# Fitting a minibinder to a surface of arginines and hydrophobic side chains

How do you bind a surface where positively charged arginines sit among leucine, valine and phenylalanine? A partner has to cover the hydrophobic groups while giving the charges either water or something to pair with. That is the problem at this site on our target, a GST N-terminal domain-containing protein from Methanomicrobiales.

Here is the target sequence: MIPIVYTLDVCPNCERLKTALTEAGIEFEERDMQTRDSLVDLRCRACFAQEAPVLMTEKNVYESREIFTPDGCVYPGILAALRP

Here is our starting minibinder, 67 residues long: SFLRPLVLKILGHGRPGPLDRRLFVELKNDVSLRTVEDIIRDAKERGISPRNIRFLERVKEEVKRQQ

Predicted complex (target, then binder):
Amino acid sequence: MIPIVYTLDVCPNCERLKTALTEAGIEFEERDMQTRDSLVDLRCRACFAQEAPVLMTEKNVYESREIFTPDGCVYPGILAALRP
Amino acid sequence: SFLRPLVLKILGHGRPGPLDRRLFVELKNDVSLRTVEDIIRDAKERGISPRNIRFLERVKEEVKRQQ
């Protein structure tokens, strides 16, 4: 499964996540978080997030507070888990 | 369909937010009046909050208006 980054319209943290994934060489899909299909997919995985980004992988769904350190950097462990 | 258990799961979580309300509004175009009535009955049996029941009743009225 290719990771999915769920985004909203004005979202600096979405750009930070996408940049971190790109710089790590990780392929991903971007999806609008507020569409019906996106919300169905997220809620079926028991993710009730109201904020973007949300990172969905085959094994995990990470909400924003699980993606970023307090300093606003993507946790290295997430990047390491997704590298080929 | 798959919609009934999903709606009940979201409402049972206890804190539906703005995105969940948007989802429910969009779902009204895909569900029949009977389906909404069934969801409301199931929600009452599960003890879903009165606030969320009132929201479902508004969805029901909108479905009726469209048919």
């Amino acid at each position: 499964m290719i990771p999915i980054v769920y985004t909203l319209d004005v979202c600096p943290n979405c750009e930070r996540l996408k940049t971190a994934l790109t710089e790590a060489g990780i392929e991903f899909e971007e999806r609008d978080m507020q569409t019906r299909d996106s919300l169905v997919d997220l809620r079926c995985r028991a993710c009730f997030a109201q904020e973007a980004p949300v990172l969905m992988t085959e094994k995990n769904v990470y909400e924003s507070r699980e993606i970023f350190t307090p300093d606003g950097c993507v946790y290295p462990g997430i990047l390491a888990a997704l590298r080929p | 369909s798959f919609l009934r258990p999903l709606v009940l799961k979201i409402l049972g979580h206890g804190r539906p937010g703005p995105l969940d309300r948007r989802l429910f509004v969009e779902l009204k175009n895909d569900v029949s009046l009977r389906t909404v009535e069934d969801i409301i009955r199931d929600a009452k049996e599960r003890g879903i909050s009165p606030r969320n029941i009132r929201f479902l009743e508004r969805v029901k009225e909108e479905v009726k208006r469209q048919q």

Every structure and outcome you will meet is a model's prediction, untested at the bench.

At the start, binder helix 1 lies against target V40, R43, C44, A46 and F48. Helix 2 meets target M33, Q34, R36, L39 and Q50, and also reaches R43. Each candidate is made from the best design so far, the incumbent, and judged against it. Mutations are always in the binder.

## 1. L23E

We begin in helix 2, where L23 rests against target R36 and L39. With glutamate here, the candidate ranks far lower, and we keep the starting design. No reliable binding pose emerges. Although glutamate could pair with the arginine, burying its charge beside a leucine probably costs too much.

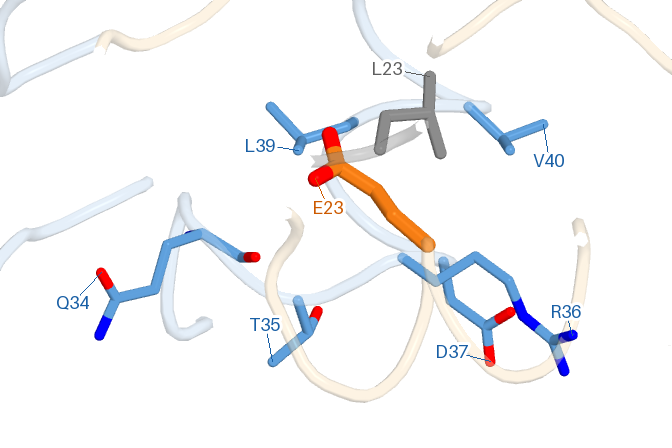
L23E laid onto the earlier pose, with the old side chain gray, the new one orange, and target residues, including R36 and L39, blue. Each close-up shows one of several predicted models, with close polar atoms joined by dashes; the text counts only contacts that most of the models share.

## 2. E45R

E45, in helix 3, has no lasting contact with the target, and arginine reverses its charge. The ranking hardly moves, so the incumbent stays. The arginine finds no steady partner on the target either, and binder L19 loses touch with target Q34. This position seems indifferent to the sign of its charge.

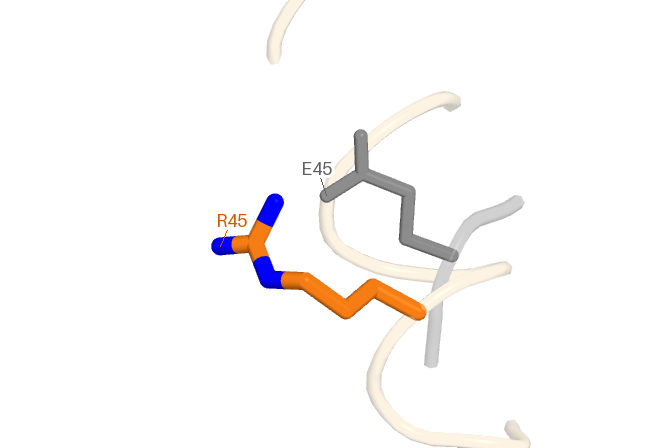
E45R, with no target residue close enough to draw.

## 3. R22M

In helix 2, R22 leans on target Q34 and hydrogen-bonds to its backbone. Methionine ranks about the same and is not adopted. It still touches Q34, although the hydrogen bond goes, as does binder L19's contact with that residue. A long side chain may be all this position needs.

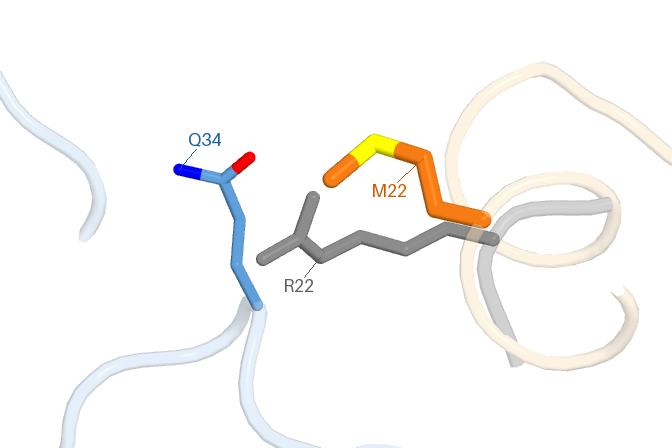
R22M beside target Q34.

## 4. P18V

Now valine replaces P18, which meets target Q50 from the beginning of helix 2. The result is a predicted loss, and the binder's placement becomes uncertain. Proline restricts the backbone and often suits a helix's first turn, so it may help position the residues that follow.

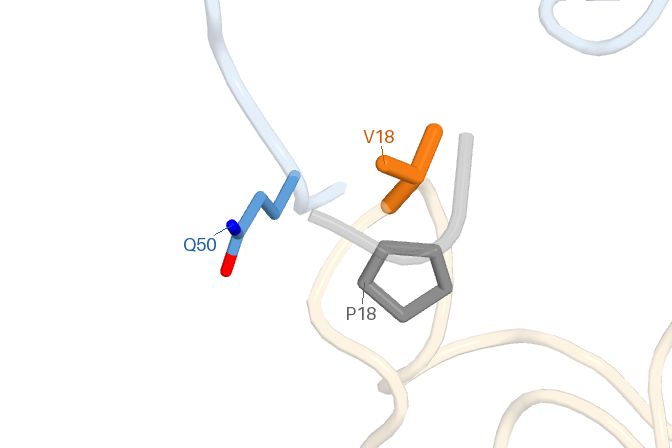
P18V beside target Q50.

## 5. K9W

Over in helix 1, K9 touches target A46. Make it tryptophan, and the candidate ranks worse. There is no dependable pose to inspect, but a broad, rigid ring may fit poorly where a flexible chain lay.

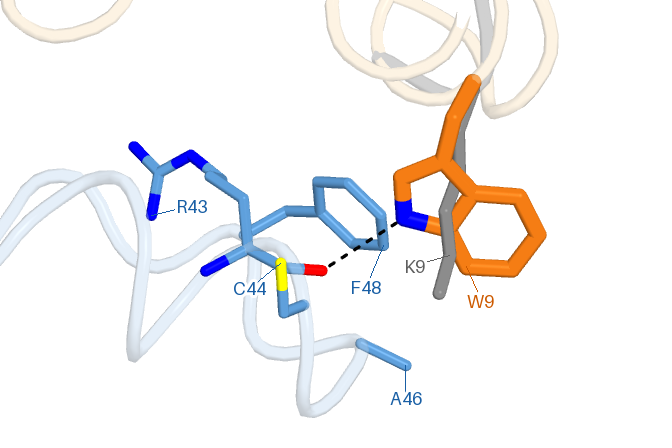
K9W near target R43, C44, A46 and F48.

## 6. K9L

The same lysine, against target A46, now becomes leucine. This candidate is about level with the incumbent, which stays. Leucine contacts target F48 instead. Meanwhile target R36 gains a salt bridge with binder E26 and loses its packing with binder L23 and L27. Since the lysine's charge appears dispensable, tryptophan's trouble is more likely size or shape.

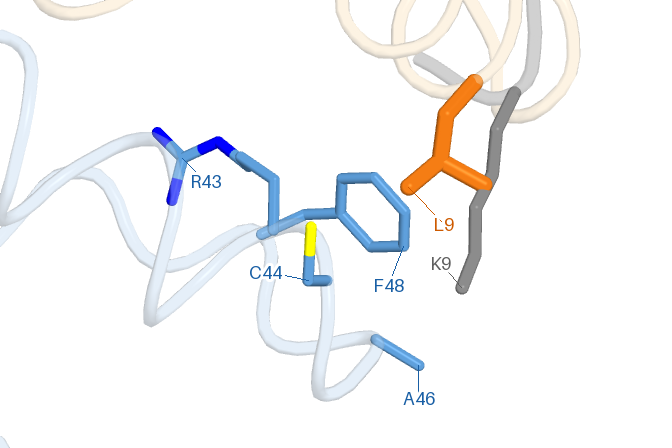
K9L near target R43, C44, A46 and F48.

## 7. H13F

H13, in helix 1, sits against target F48, and we exchange its ring for phenylalanine's. By the score, the candidate is far inferior, and it cannot be placed with confidence. Aromatic character alone seems insufficient; histidine's smaller size or polar nitrogens may matter.

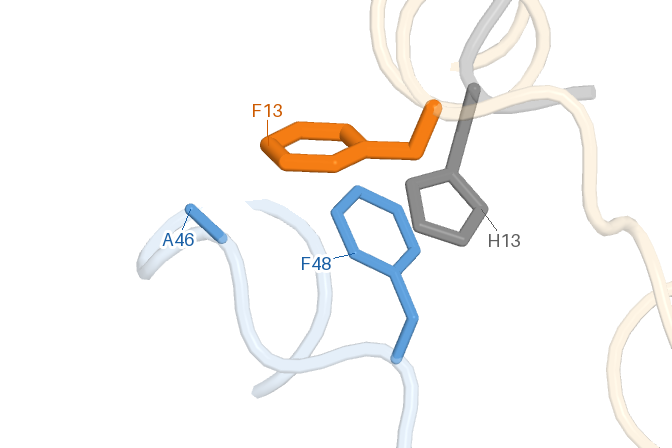
H13F with target A46 and F48.

## 8. D30A

D30, in helix 2, forms a salt bridge with target R36. Trimmed to alanine, it gives a candidate that ranks lower and has no trustworthy pose. The likely cause is the missing carboxylate, which offsets the arginine's charge in the incumbent.

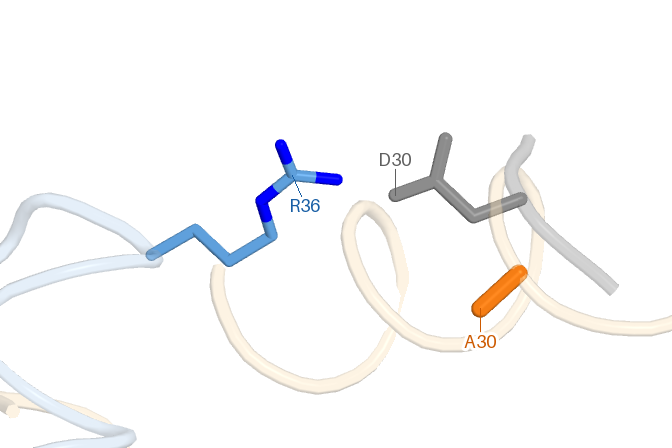
D30A laid onto the earlier pose, beside target R36.

## 9. L23Y

We return to L23, against target R36 and L39, this time with tyrosine. The predicted loss is large, and the binding geometry is unresolved. Tyrosine is bulkier than leucine and, like glutamate, has a polar tip. Together they suggest that this spot prefers a moderately sized, nonpolar side chain.

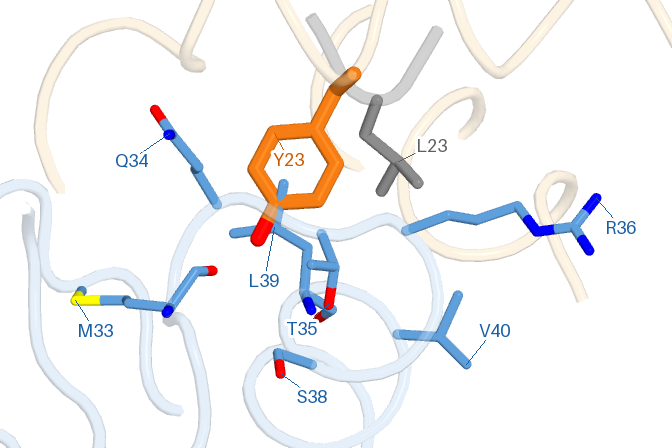
L23Y laid onto the earlier pose, among target residues including R36, L39 and V40.

## 10. H13S

Serine now takes the place of H13, the neighbor of target F48. This ranks worse than the incumbent, though the drop is smaller than with phenylalanine. Again the pose is uncertain. Neither a small polar group nor a nonpolar ring substitutes, so histidine's combination of shape and polarity is probably what fits.

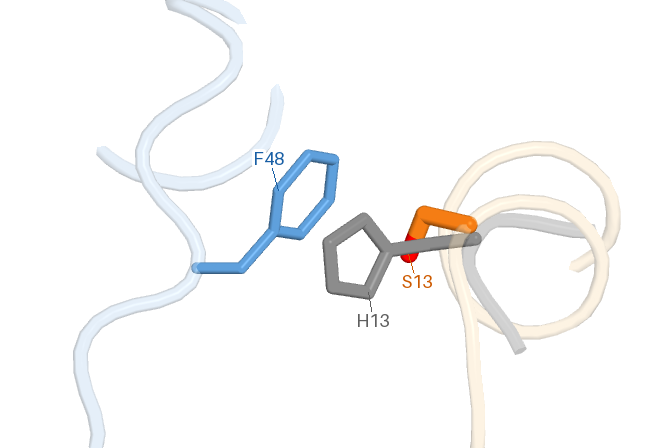
H13S beside target F48.

## 11. D20V

D20, in helix 2, makes a salt bridge with target R43 and a hydrogen bond with target Q50. With valine, the candidate ranks far worse, and no convincing complex is predicted. Valine can make neither interaction, which presumably leaves those polar target groups poorly satisfied.

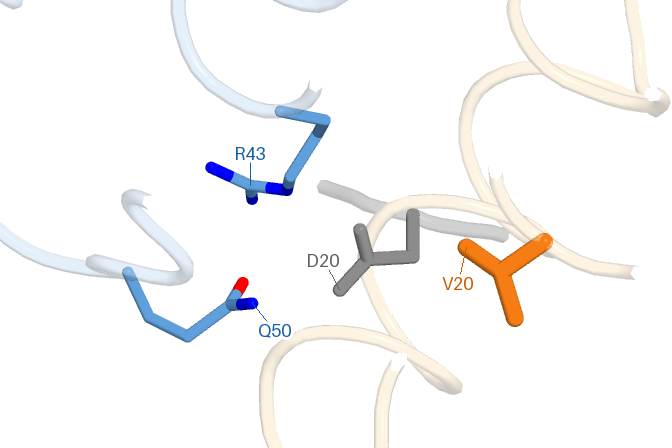
D20V laid onto the earlier pose, with target R43 and Q50.

## 12. K60Y

K60, in helix 4, has no lasting contact with the target. Changing it to tyrosine brings a large predicted gain, and this candidate becomes the incumbent. The tyrosine makes no steady target contact either, so the contacts do not explain the result. It might help the binder's own helices pack, but that is conjecture.

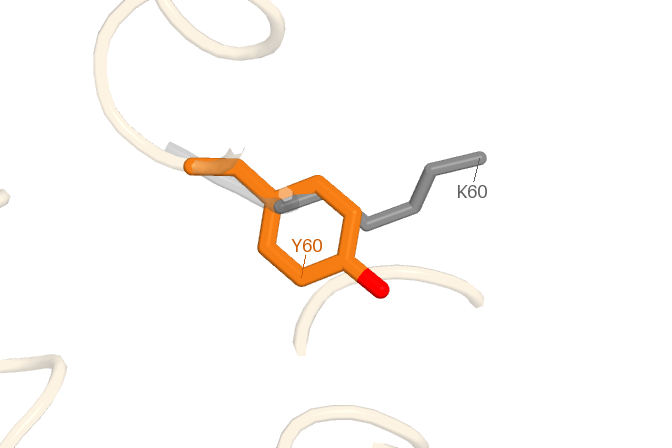
K60Y, with the old binder laid onto the new pose and no target residue close enough to draw.

## 13. K28F

Carrying Y60 forward, we put phenylalanine at K28, a helix 2 residue without a steady partner on the target. The candidate ranks higher and takes over as incumbent. F28 does not engage the target consistently, and binder L6 loses its contact with target C44. Neither observation explains the gain; an effect on the binder's own fold is possible.

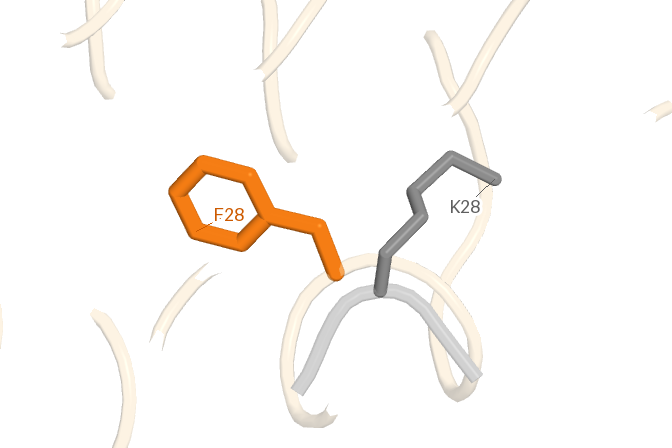
K28F, with no target residue near enough to show.

## 14. R22K

In the incumbent, now bearing F28 and Y60, R22 rests on target Q34 without the earlier hydrogen bond. Lysine leaves the ranking essentially unchanged, so arginine stays. The lysine touches Q34 too, which fits the idea that a long chain matters more than the group at its end.

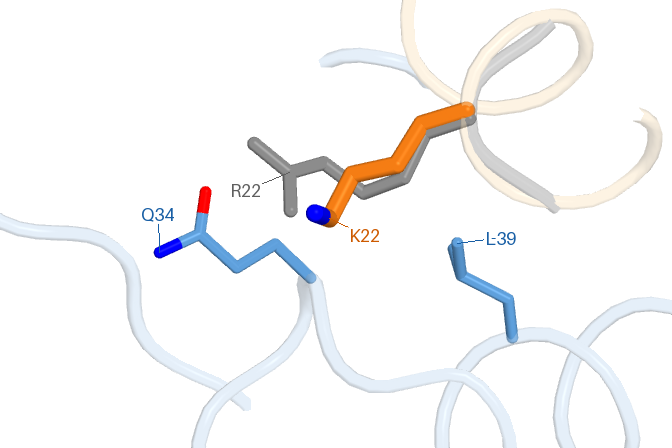
R22K with target Q34 and L39.

## 15. L19V

L19, in helix 2, nestles against target Q34, L39 and Q50, and its backbone hydrogen-bonds to Q50. Shortening it to valine produces a large predicted loss, with no reliable pose. Valine has less reach and branches right beside the backbone, and either feature could spoil the fit.

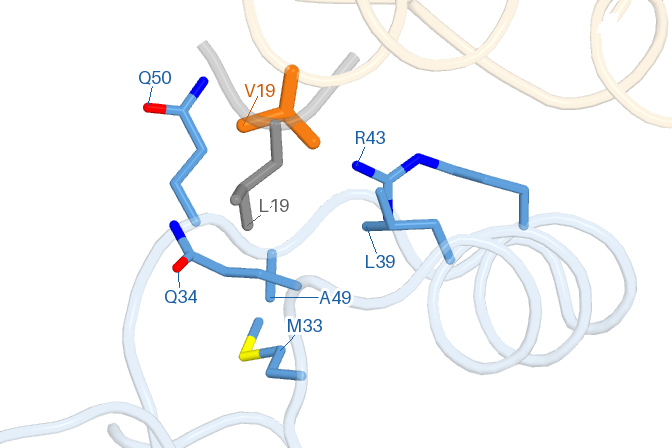
L19V among target residues including Q34, L39 and Q50.

## 16. L19I

What about isoleucine, leucine's isomer, at that same position against target Q34, L39 and Q50? It is far inferior by the score. It keeps the L39 and Q50 contacts and the backbone hydrogen bond, but misses Q34.

Contacts shift elsewhere too. Binder I10 and P16 pick up target F48, and binder L6 leaves target R43. Binder K9 leaves target A46 and trades its hydrogen bond to the backbone of target C44 for simple packing. Since isoleucine matches leucine's size but branches like valine, shape is the likelier explanation for both losses.

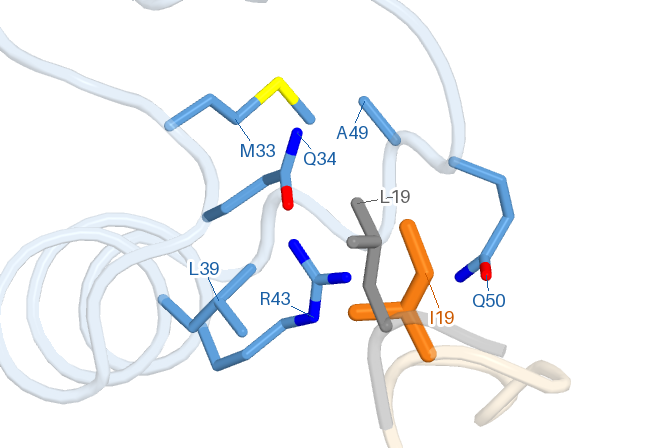
L19I among target residues including Q34, L39, R43 and Q50.

## 17. R22G

Glycine removes the side chain that R22 lays against target Q34. The candidate ranks lower, and the position no longer holds any steady target contact. Methionine and lysine both preserve that packing, so its absence may be responsible, along with glycine's tendency to loosen a helix.

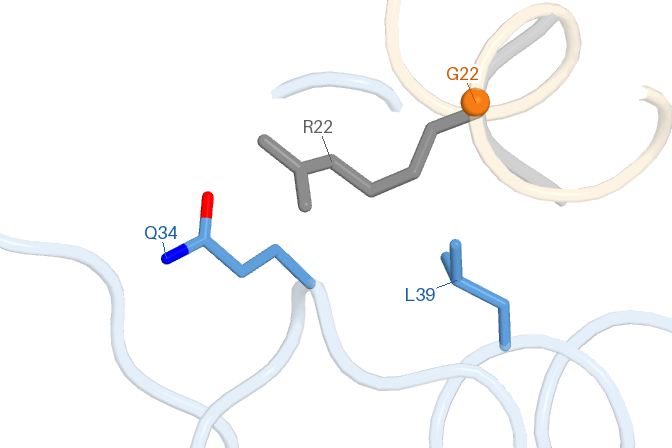
R22G with target Q34 and L39.

## 18. L23E

L23 still lies against target R36 and L39, and glutamate now replaces it with F28 and Y60 present. The candidate ranks far worse, once more without a dependable pose. The gains elsewhere apparently cannot compensate for putting a charge into this hydrophobic contact.

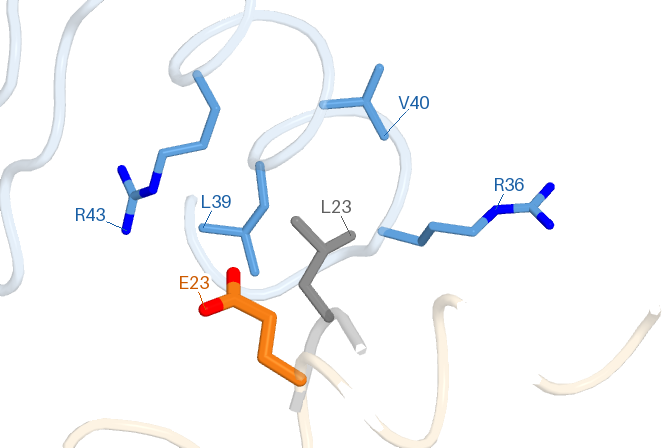
L23E laid onto the earlier pose, with target R36, L39, V40 and R43.

## What this target wants from a binder

The best design overall carries K28F and K60Y. It ranks far higher than the start, and its interface is predicted with confidence.

Here is its sequence: SFLRPLVLKILGHGRPGPLDRRLFVELFNDVSLRTVEDIIRDAKERGISPRNIRFLERVYEEVKRQQ

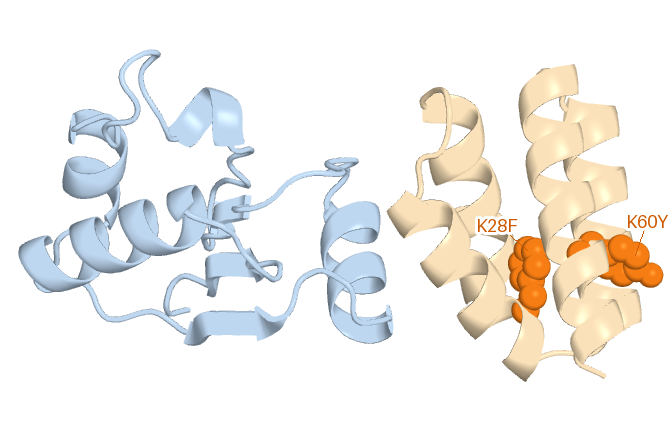
The final complex, with the target pale blue, the binder pale orange, and the K28F and K60Y side chains as orange spheres.

So how do we cover this mixed surface? The predictions favor leucines at binder positions 19 and 23, both against target L39, alongside aspartates that answer the arginines: binder D20 for target R43 and Q50, and binder D30 for target R36. They also favor histidine at binder position 13, against target F48. Binder L6, I10, E26 and L27 add packing, though no mutation probes them.

There is more freedom at binder position 22, where arginine, lysine and methionine all serve, and at position 9, which accepts lysine or leucine. Proline is preferred to valine at 18, although its contact with target Q50 is absent from the final interface. Phenylalanine at 28 and tyrosine at 60 are favored without steady target contacts, so positions outside the interface deserve attention too.

What the predictions advise against in the binder is glutamate or tyrosine at 23, branching beside the backbone at 19, phenylalanine or serine at 13, tryptophan at 9, glycine at 22, and removing either aspartate that faces a target arginine.